# Fitting a nanobody to the helical face of an MpsC domain

How does a binder cover a patch of hydrophobic helical side chains while accommodating the charges and backbone hydrogen-bonding groups around it? That is the problem posed by this site on the Na+-translocating membrane potential-generating system MpsC domain-containing protein from Aneurinibacillus migulanus. All structures and binding effects described here come from computed models of the complex, not from measurements.

Target sequence: MDSALLKYDNLFKRRVTQLYNSVNQEMYGVGVRKQQIDVLEDKIVIYGEHKRVPGLTFLQGKFDDLTVHVHAALIKEFKSRLKEQMEKNFGLKVFAILKDYDPETELAVTVIHFESQ

Starting nanobody: EVQLVESGGGLVQAGGSLRLSCAASGFKYSPIVVTWYRQAPGKEREWVAAIIRGGTTFYADSVKGRFTISRDNSKNTVYLQMNSLKPEDTAVYYCNVEGTDRGGDAGGYWGQGTQVTVSS

Backbone model:
């Protein structure tokens, strides 16, 4: 864990920030602002603010079932890409990613759970 | 400038096949979702198939097993392979993109449509 504490320095947090932004831009086309990262022994918590993802309206909301399924698939793909990139770039073994977004406040949270090594 | 060009429509006998193309240009990143819609005369426009970043695909029940949507990111082109065509597939087919780097209004960008006519 002492080498993990060196990994938790400002450089590590910057690298995680850049990686998260890259995945978010790739999947949703929006940047993230006011990011804060808390690194714990077995998880990383990413707080942020971002504009609502550009609307996926499917004919102005006519197709609710398609809308729900597409958004679920996008979240699944986001988590898959973030997991892959975290493991590739940092050697972490990620077993869960939790993500939530409040459109009224534009606040987002992502929790990356990894196995302690 | 943003351009969305559909092609590949035409007249085909029932049971035949057509491949539609939707070529996109003027975007820095590929759209989050590309959706094929169709509209028959006197009917409302309805979705047919969609593909998102990452490659997950979606199909309306009326076309499952007969239509396949795919994407070639190197050409910024989305395809709709339509097999076992039926007269009820006759419509103008439209390509729509949403979730682009160009922002745009609600509803994204549309092509002009390509006519598909299936004779019995």
């Amino acid at each position: 864990m002492d080498s993990a504490l060196l990994k938790y320095d400002n450089l590590f947090k910057r690298r995680v920030t850049q990686l998260y932004n890259s995945v978010n831009q790739e999947m949703y086309g929006v940047g993230v602002r006011k990011q804060q990262i808390d690194v714990l022994e077995d998880k990383i918590v990413i707080y942020g603010e971002h504009k609502r993802v550009p609307g996926l309206t499917f004919l102005q909301g006519k197709f609710d079932d398609l809308t729900v399924h597409v958004h679920a698939a996008l979240i699944k793909e986001f988590k898959s890409r973030l997991k892959e990139q975290m493991e590739k770039n940092f050697g972490l073994k990620v077993f869960a990613i939790l993500k939530d977004y409040d459109p009224e406040t534009e606040l987002a949270v992502t929790v990356i759970h990894f196995e302690s090594q | 400038e943003v351009q969305l060009v559909e092609s590949g429509g035409g007249l085909v006998q029932a049971g035949g096949s057509l491949r539609l193309s939707c070529a996109a240009s003027g975007f820095k990143y590929s759209p989050i979702v590309v959706t094929w819609y169709r509209q028959a005369p006197g009917k409302e426009r309805e979705w047919v198939a969609a593909i998102i970043r990452g490659g997950t695909t979606f199909y309306a029940d009326s076309v499952k097993g007969r239509f396949t949507i795919s994407r070639d990111n190197s050409k910024n082109t989305v395809y709709l392979q339509m097999n076992s065509l039926k007269p009820e597939d006759t419509a103008v087919y439209y390509c729509n993109v949403e979730g682009t780097d160009r922002g745009g209004d609600a509803g994204g960008y549309w092509g002009q449509g390509t006519q598909v006519t299936v004779s019995s």

Numbering is sequential along each chain, without an antibody scheme. Mutations are always in the binder, and each design is built on and compared with the running best.

At the start, the binder's CDR1 loop sets Ile32 against target Met27, Tyr28, Leu56 and Leu74. CDR2 lies along the target helix from Leu66 to Leu74, while Glu98 in CDR3 hydrogen-bonds to target Thr57 and Phe58. The framework also touches the target.

## CDR1 and CDR2 against the target helices

Problem: What does I32V+I52Y+G107Q, with a mutation in each loop, do?

Solution: It is predicted to weaken binding. The pose shifts as Tyr52 reaches the backbone of target Pro54. The shorter Val32 lets go of target Met27, Leu56 and Leu74, and Gln107 loses glycine's backbone hydrogen bond to target Thr57. These losses may outweigh the tyrosine's added reach.

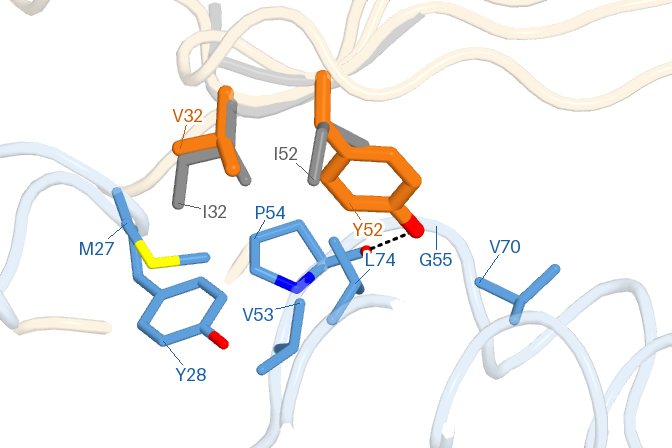
I32V+I52Y near target Met27, Tyr28, Pro54 and Leu74, with the old binder laid onto the new pose, old side chains gray, new ones orange and target residues blue. Here and below, any dashes link polar atoms that lie close in one sampled model; the description keeps to bonds found in a majority of the models.

Problem: How do the aliphatic replacements Y29L+R53I+G99I fare?

Solution: Predicted binding is about unchanged, so the start is retained. In CDR2, Ile53 gives up arginine's hydrogen bond to the backbone of target Glu26, but still meets target Met27 and adds Arg81, apparently an even trade. Leu29 and Ile99 find no lasting partner.

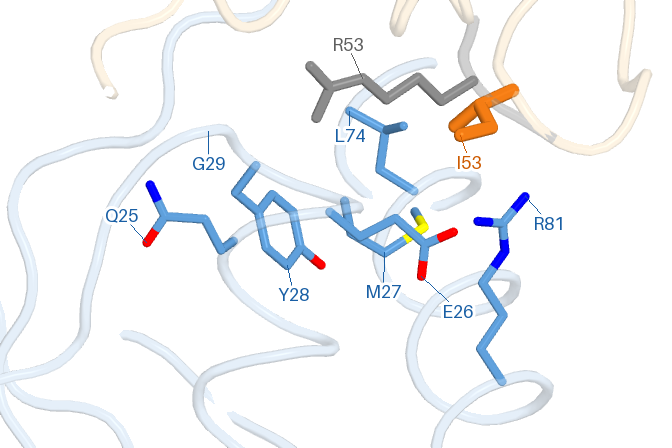
R53I beside target Glu26, Met27 and Arg81.

Problem: What happens when Y29N+F58L+E98Y redistributes the aromatic rings?

Solution: The design comes out level in the prediction and is not kept. Binder Leu58 covers less helix than phenylalanine did. In a shifted pose, Tyr98 swaps glutamate's hydrogen bonds for one to the backbone of target Tyr28 and lies against target Val53, Pro54 and Gly55, which may compensate.

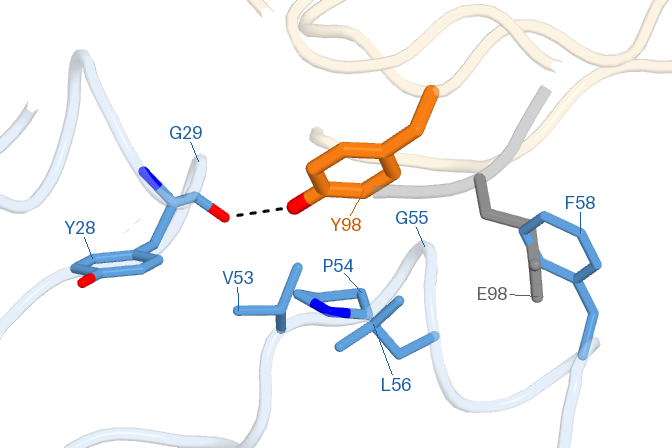
E98Y among target Tyr28, Val53, Pro54 and Gly55.

Problem: What follows from Y29N+R53Q+G54Y, which reworks the CDR2 tip?

Solution: It underperforms badly in silico. Tyr54 gains contact with target Met27, Leu74, Glu77 and Arg81, but Gln53 only grazes arginine's former partners, and framework Glu44 loses its salt bridge to target Lys62. Glycine permits tight turns, so a bulky replacement may strain the loop.

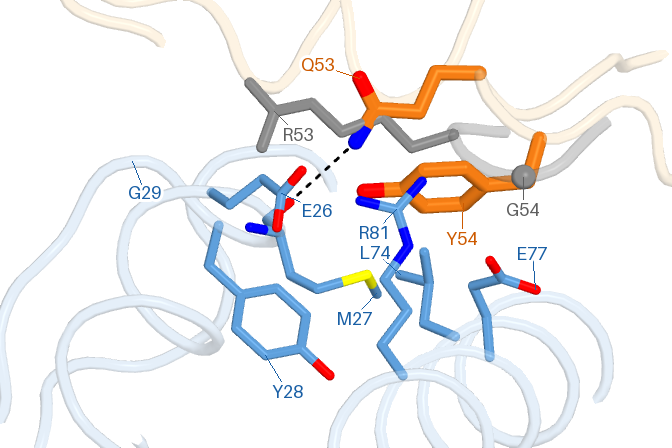
R53Q+G54Y facing target Glu26, Met27, Glu77 and Arg81.

## The loops around the hydrophobic patch

Problem: How does I52G+E98S+A106N, in CDR2 and CDR3, compare?

Solution: It comes out far behind in the prediction. No reliable pose emerges, so new contacts cannot be read. Removing the isoleucine that covered target Val70, Ala73 and Leu74 is a plausible cost, though no mutation is isolated.

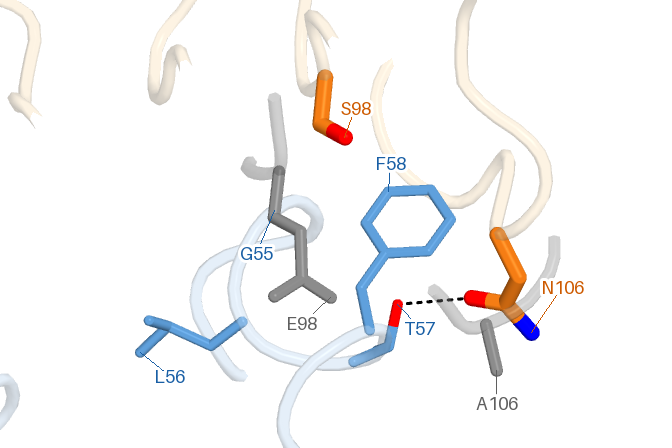
E98S+A106N with target Gly55, Leu56, Thr57 and Phe58.

Problem: What is the effect of V33S+G54L+A106N?

Solution: It is expected to reduce affinity greatly, and the binder's placement is again uncertain. Val33 in CDR1 had rested against target Phe58, and a polar serine may suit that setting poorly, but the other mutations could matter as much.

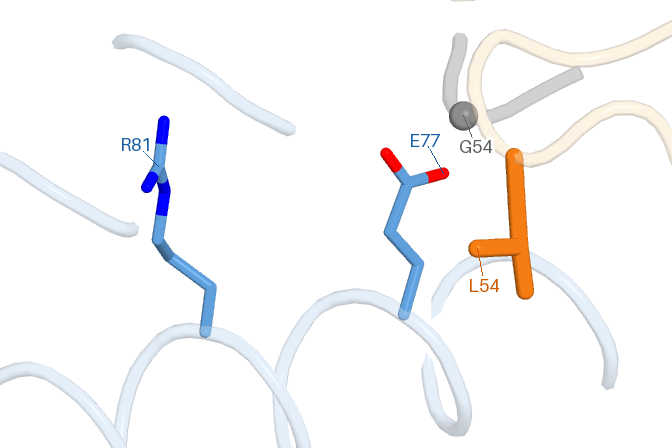
G54L with target Glu77 and Arg81.

Problem: What does S30G+I32T+R53I do in CDR1 and CDR2?

Solution: It is predicted to bind more tightly and becomes the running best. Thr32 gives up some of isoleucine's packing but keeps target Leu74 and hydrogen-bonds to the backbone of target Met27. With both a methyl and a hydroxyl, threonine plausibly suits this mixed surface. Ile53 meets target Met27 and Arg81, and the pose shifts, bringing Tyr29 against target Glu26. Position 30 stays off the interface. R53I also appeared in a neutral design, so credit belongs to the combination.

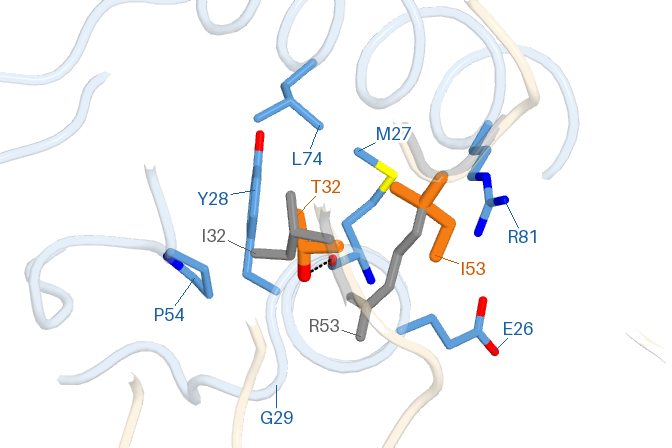
I32T+R53I near target Met27, Leu74 and Arg81.

Problem: On this background, how does F58Q+G99R+A106P perform?

Solution: It is predicted to weaken binding sharply. Binder Phe58 lay across target Leu66, His69 and Val70, and glutamine loses the valine. The CDR3 positions hardly touch the target before or after, so a polar amide on a hydrophobic helix face is the likeliest cause, although proline could also reshape CDR3.

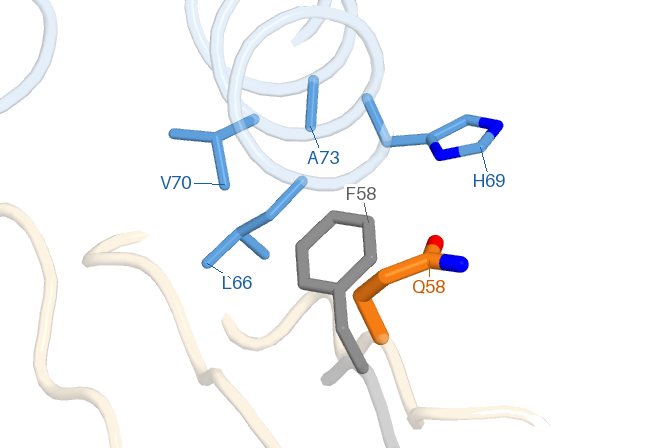
F58Q over target Leu66, His69, Val70 and Ala73.

## CDR2 and the charged rim

Problem: What comes of the small polar side chains in Y29S+G54N+T56N?

Solution: Expected affinity stays about the same, and the running best stands. Asn54 hydrogen-bonds to target Glu77, perhaps offsetting the looser contact of Ser29 with target Gln25 and Glu26, and of Asn56 with target Ala73.

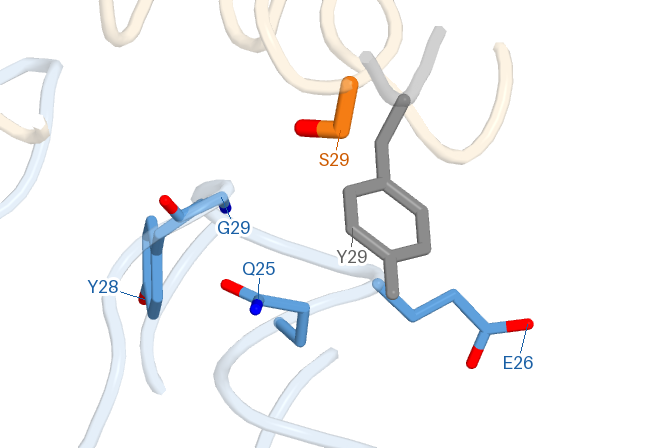
Y29S beside target Gln25 and Glu26.

Problem: How does the interface respond to G54Y+E98W+G99A?

Solution: The design underperforms in silico. Tyr54 hydrogen-bonds to target Glu26 and Glu77, while Trp98 trades hydrogen bonds with target Thr57 for packing against target Val53 and Leu56. Ala99 makes no steady contact. The pose moves, parting Thr32 from target Leu74 and breaking framework contacts, which suggests that the rings displace useful packing.

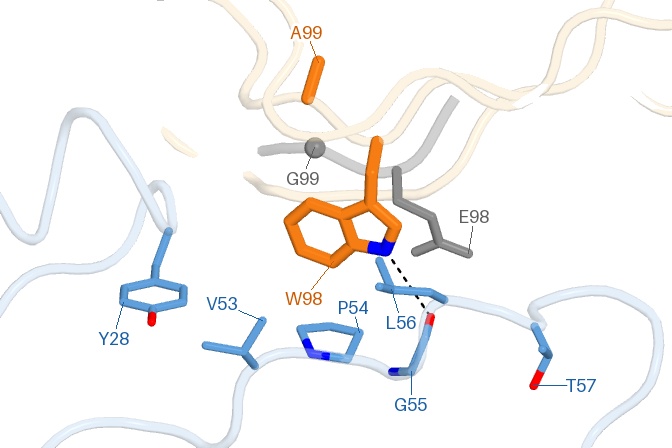
E98W+G99A near target Val53, Pro54, Leu56 and Thr57.

Problem: What about Y29M+G54M+F58Y?

Solution: It is predicted to bind far more weakly, with no dependable pose. Tyr58 would bring a hydroxyl toward target Leu66 and Val70, where burial could be costly, but that cannot be separated from the effects of the methionines.

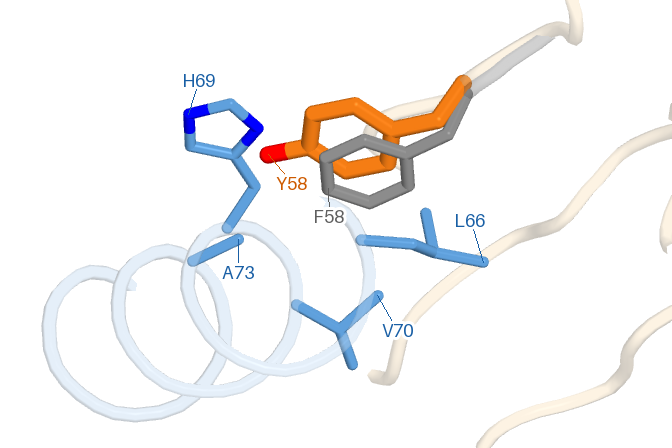
F58Y, laid onto the earlier design's pose, near target Leu66, His69 and Val70.

Problem: What happens with I52L+I53L+G99D?

Solution: It falls far behind in the prediction, and the complex cannot be modelled confidently. Ile52 had touched target Ala73 and Leu74, and Ile53 target Met27 and Arg81. Leucine's different branching or the new charge in CDR3 could be responsible, but the contacts cannot tell us.

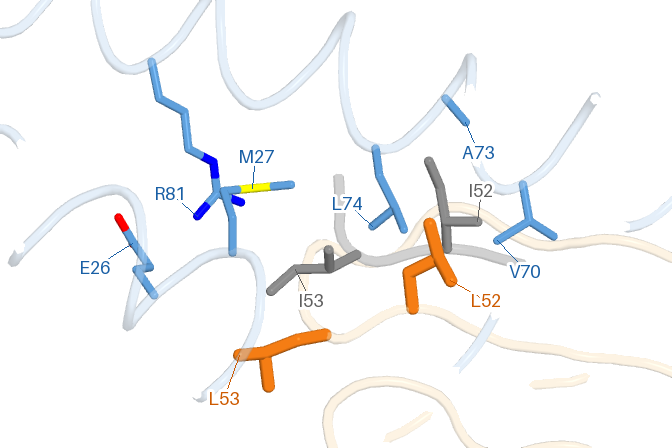
I52L+I53L with target Met27, Ala73, Leu74 and Arg81.

## CDR1 and CDR3 around target Pro54 and Gly55

Problem: How does V33I+E98S+G108L fare?

Solution: It outperforms the running best in silico by a wide margin and replaces it. Ile33 extends valine's contact with target Val70 to Gly55 and Leu74. Ser98 hydrogen-bonds to the backbone of target Gly55, replacing glutamate's bonds to target Thr57. Leu108 covers target Pro54 and Phe58, where glycine offered nothing. Framework Tyr37 moves from target Leu59 to Phe63. A small, uncharged residue at 98 may let the hydrophobic side chains settle, though E98S also occurred in a design that fell far behind.

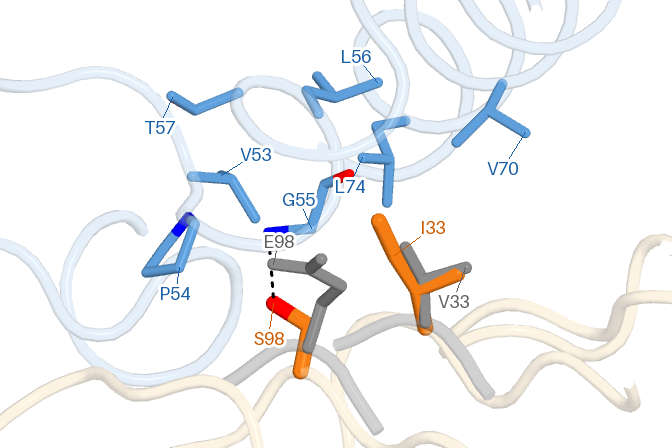
V33I+E98S around target Gly55, Thr57, Val70 and Leu74.

Problem: What does adding I33F+G54Y+T56R do?

Solution: It is expected to reduce affinity. Phe33 reaches target Val53 and Leu59 but leaves Leu74, and Arg56 only brushes target Ala73. Although Tyr54 bonds to target Glu26, Thr32 loses its hydrogen bond and its contact with target Leu74. The added bulk may unseat CDR1.

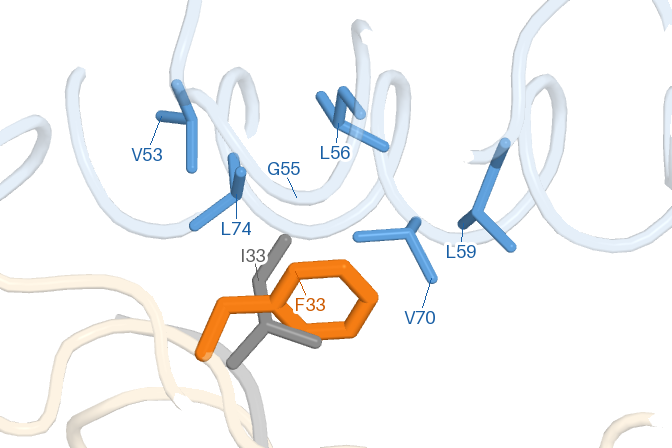
I33F among target Val53, Gly55, Leu59, Val70 and Leu74.

Problem: How does A106S+G107V+L108A, confined to CDR3, compare?

Solution: Much weaker binding is predicted. Ala108 loses target Phe58 and scarcely reaches Pro54, Ser106 drops target Gly29, and position 107 stays marginal. The lost leucine packing probably matters, although it is not tested alone.

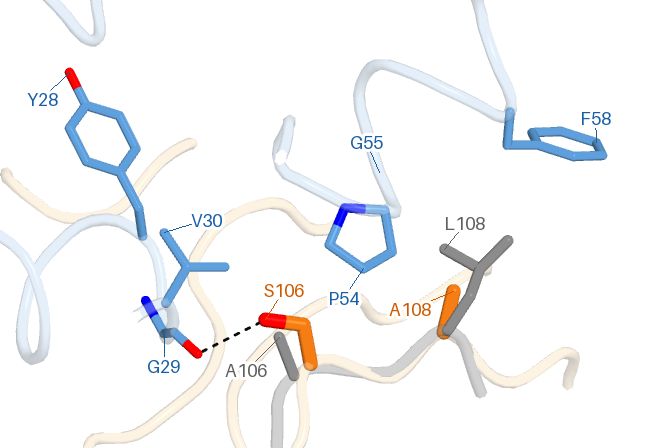
A106S+L108A near target Gly29, Pro54 and Phe58.

Problem: What results from T32I+S98F+L108F?

Solution: The design underperforms severely in silico. Phe108 keeps leucine's partners, but Ile32 and Phe98 offer only packing where their predecessors hydrogen-bonded to the backbone of target Met27 and Gly55. Extra hydrophobic surface seems a poor substitute for those bonds in this pose.

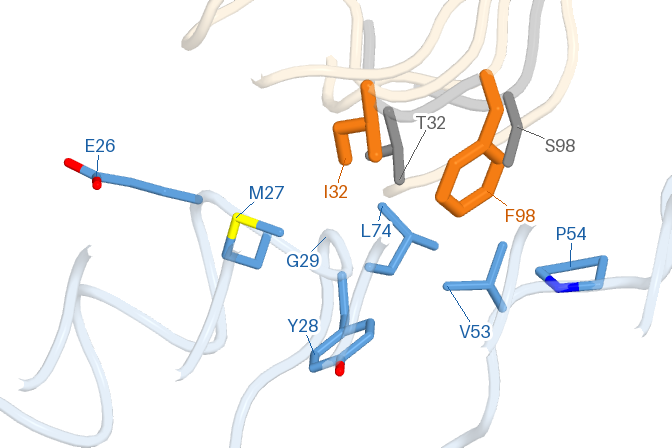
T32I+S98F beside target Met27, Tyr28, Val53 and Pro54.

Problem: What is the effect of Y29S+D105Q+G107W at the interface's edges?

Solution: It comes out behind in the prediction. Ser29 surrenders tyrosine's packing against target Gln25 and Glu26, while Gln105 stays clear and Trp107 merely skims target Pro54. Y29S appeared earlier in a neutral design, where a new hydrogen bond may have covered the loss.

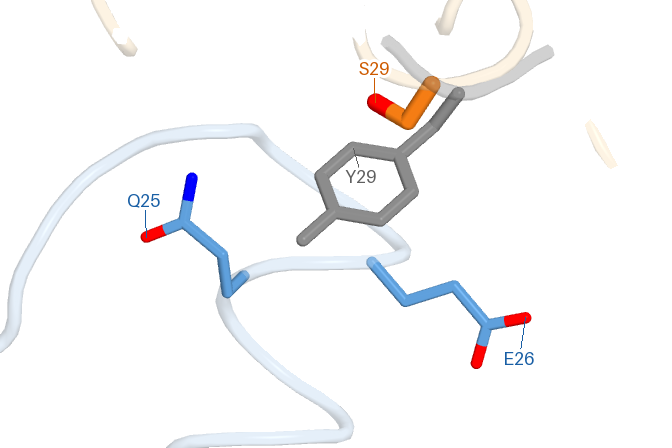
Y29S next to target Gln25 and Glu26.

## The interface as a whole

The overall best design carries S30G+I32T+V33I+R53I+E98S+G108L and is predicted to bind far more tightly than the start, with a confidently modelled interface.

Final sequence: EVQLVESGGGLVQAGGSLRLSCAASGFKYGPTIVTWYRQAPGKEREWVAAIIIGGTTFYADSVKGRFTISRDNSKNTVYLQMNSLKPEDTAVYYCNVSGTDRGGDAGLYWGQGTQVTVSS

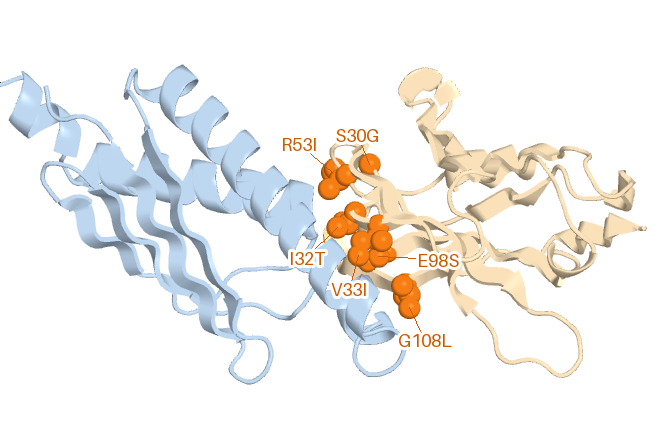
The final complex, with the target pale blue, the binder pale orange and side chains that differ from the start as orange spheres.

The predictions favor fitted hydrophobic packing combined with short polar side chains near the target backbone. Binder Ile33, Ile52 and Phe58 cover the target helix from Leu66 to Leu74, Ile53 meets target Met27 and Arg81, and Leu108 covers target Pro54 and Phe58. Framework Tyr37, Trp47 and Trp110 add aromatic contact around target Phe58, Phe63 and Leu66. Binder Thr32 and Ser98 supply hydrogen bonds to the backbone of target Met27 and Gly55.

Because mutations come in groups, preferences for single positions remain inferences. The models favor small hydroxyl residues at binder positions 32 and 98, isoleucine at 33, 52 and 53, phenylalanine at 58 and leucine at 108. They disfavor polar groups at 58, shrinking 52 or 108, bulk at 54, and large rings that gain contact at the expense of the backbone hydrogen bonds.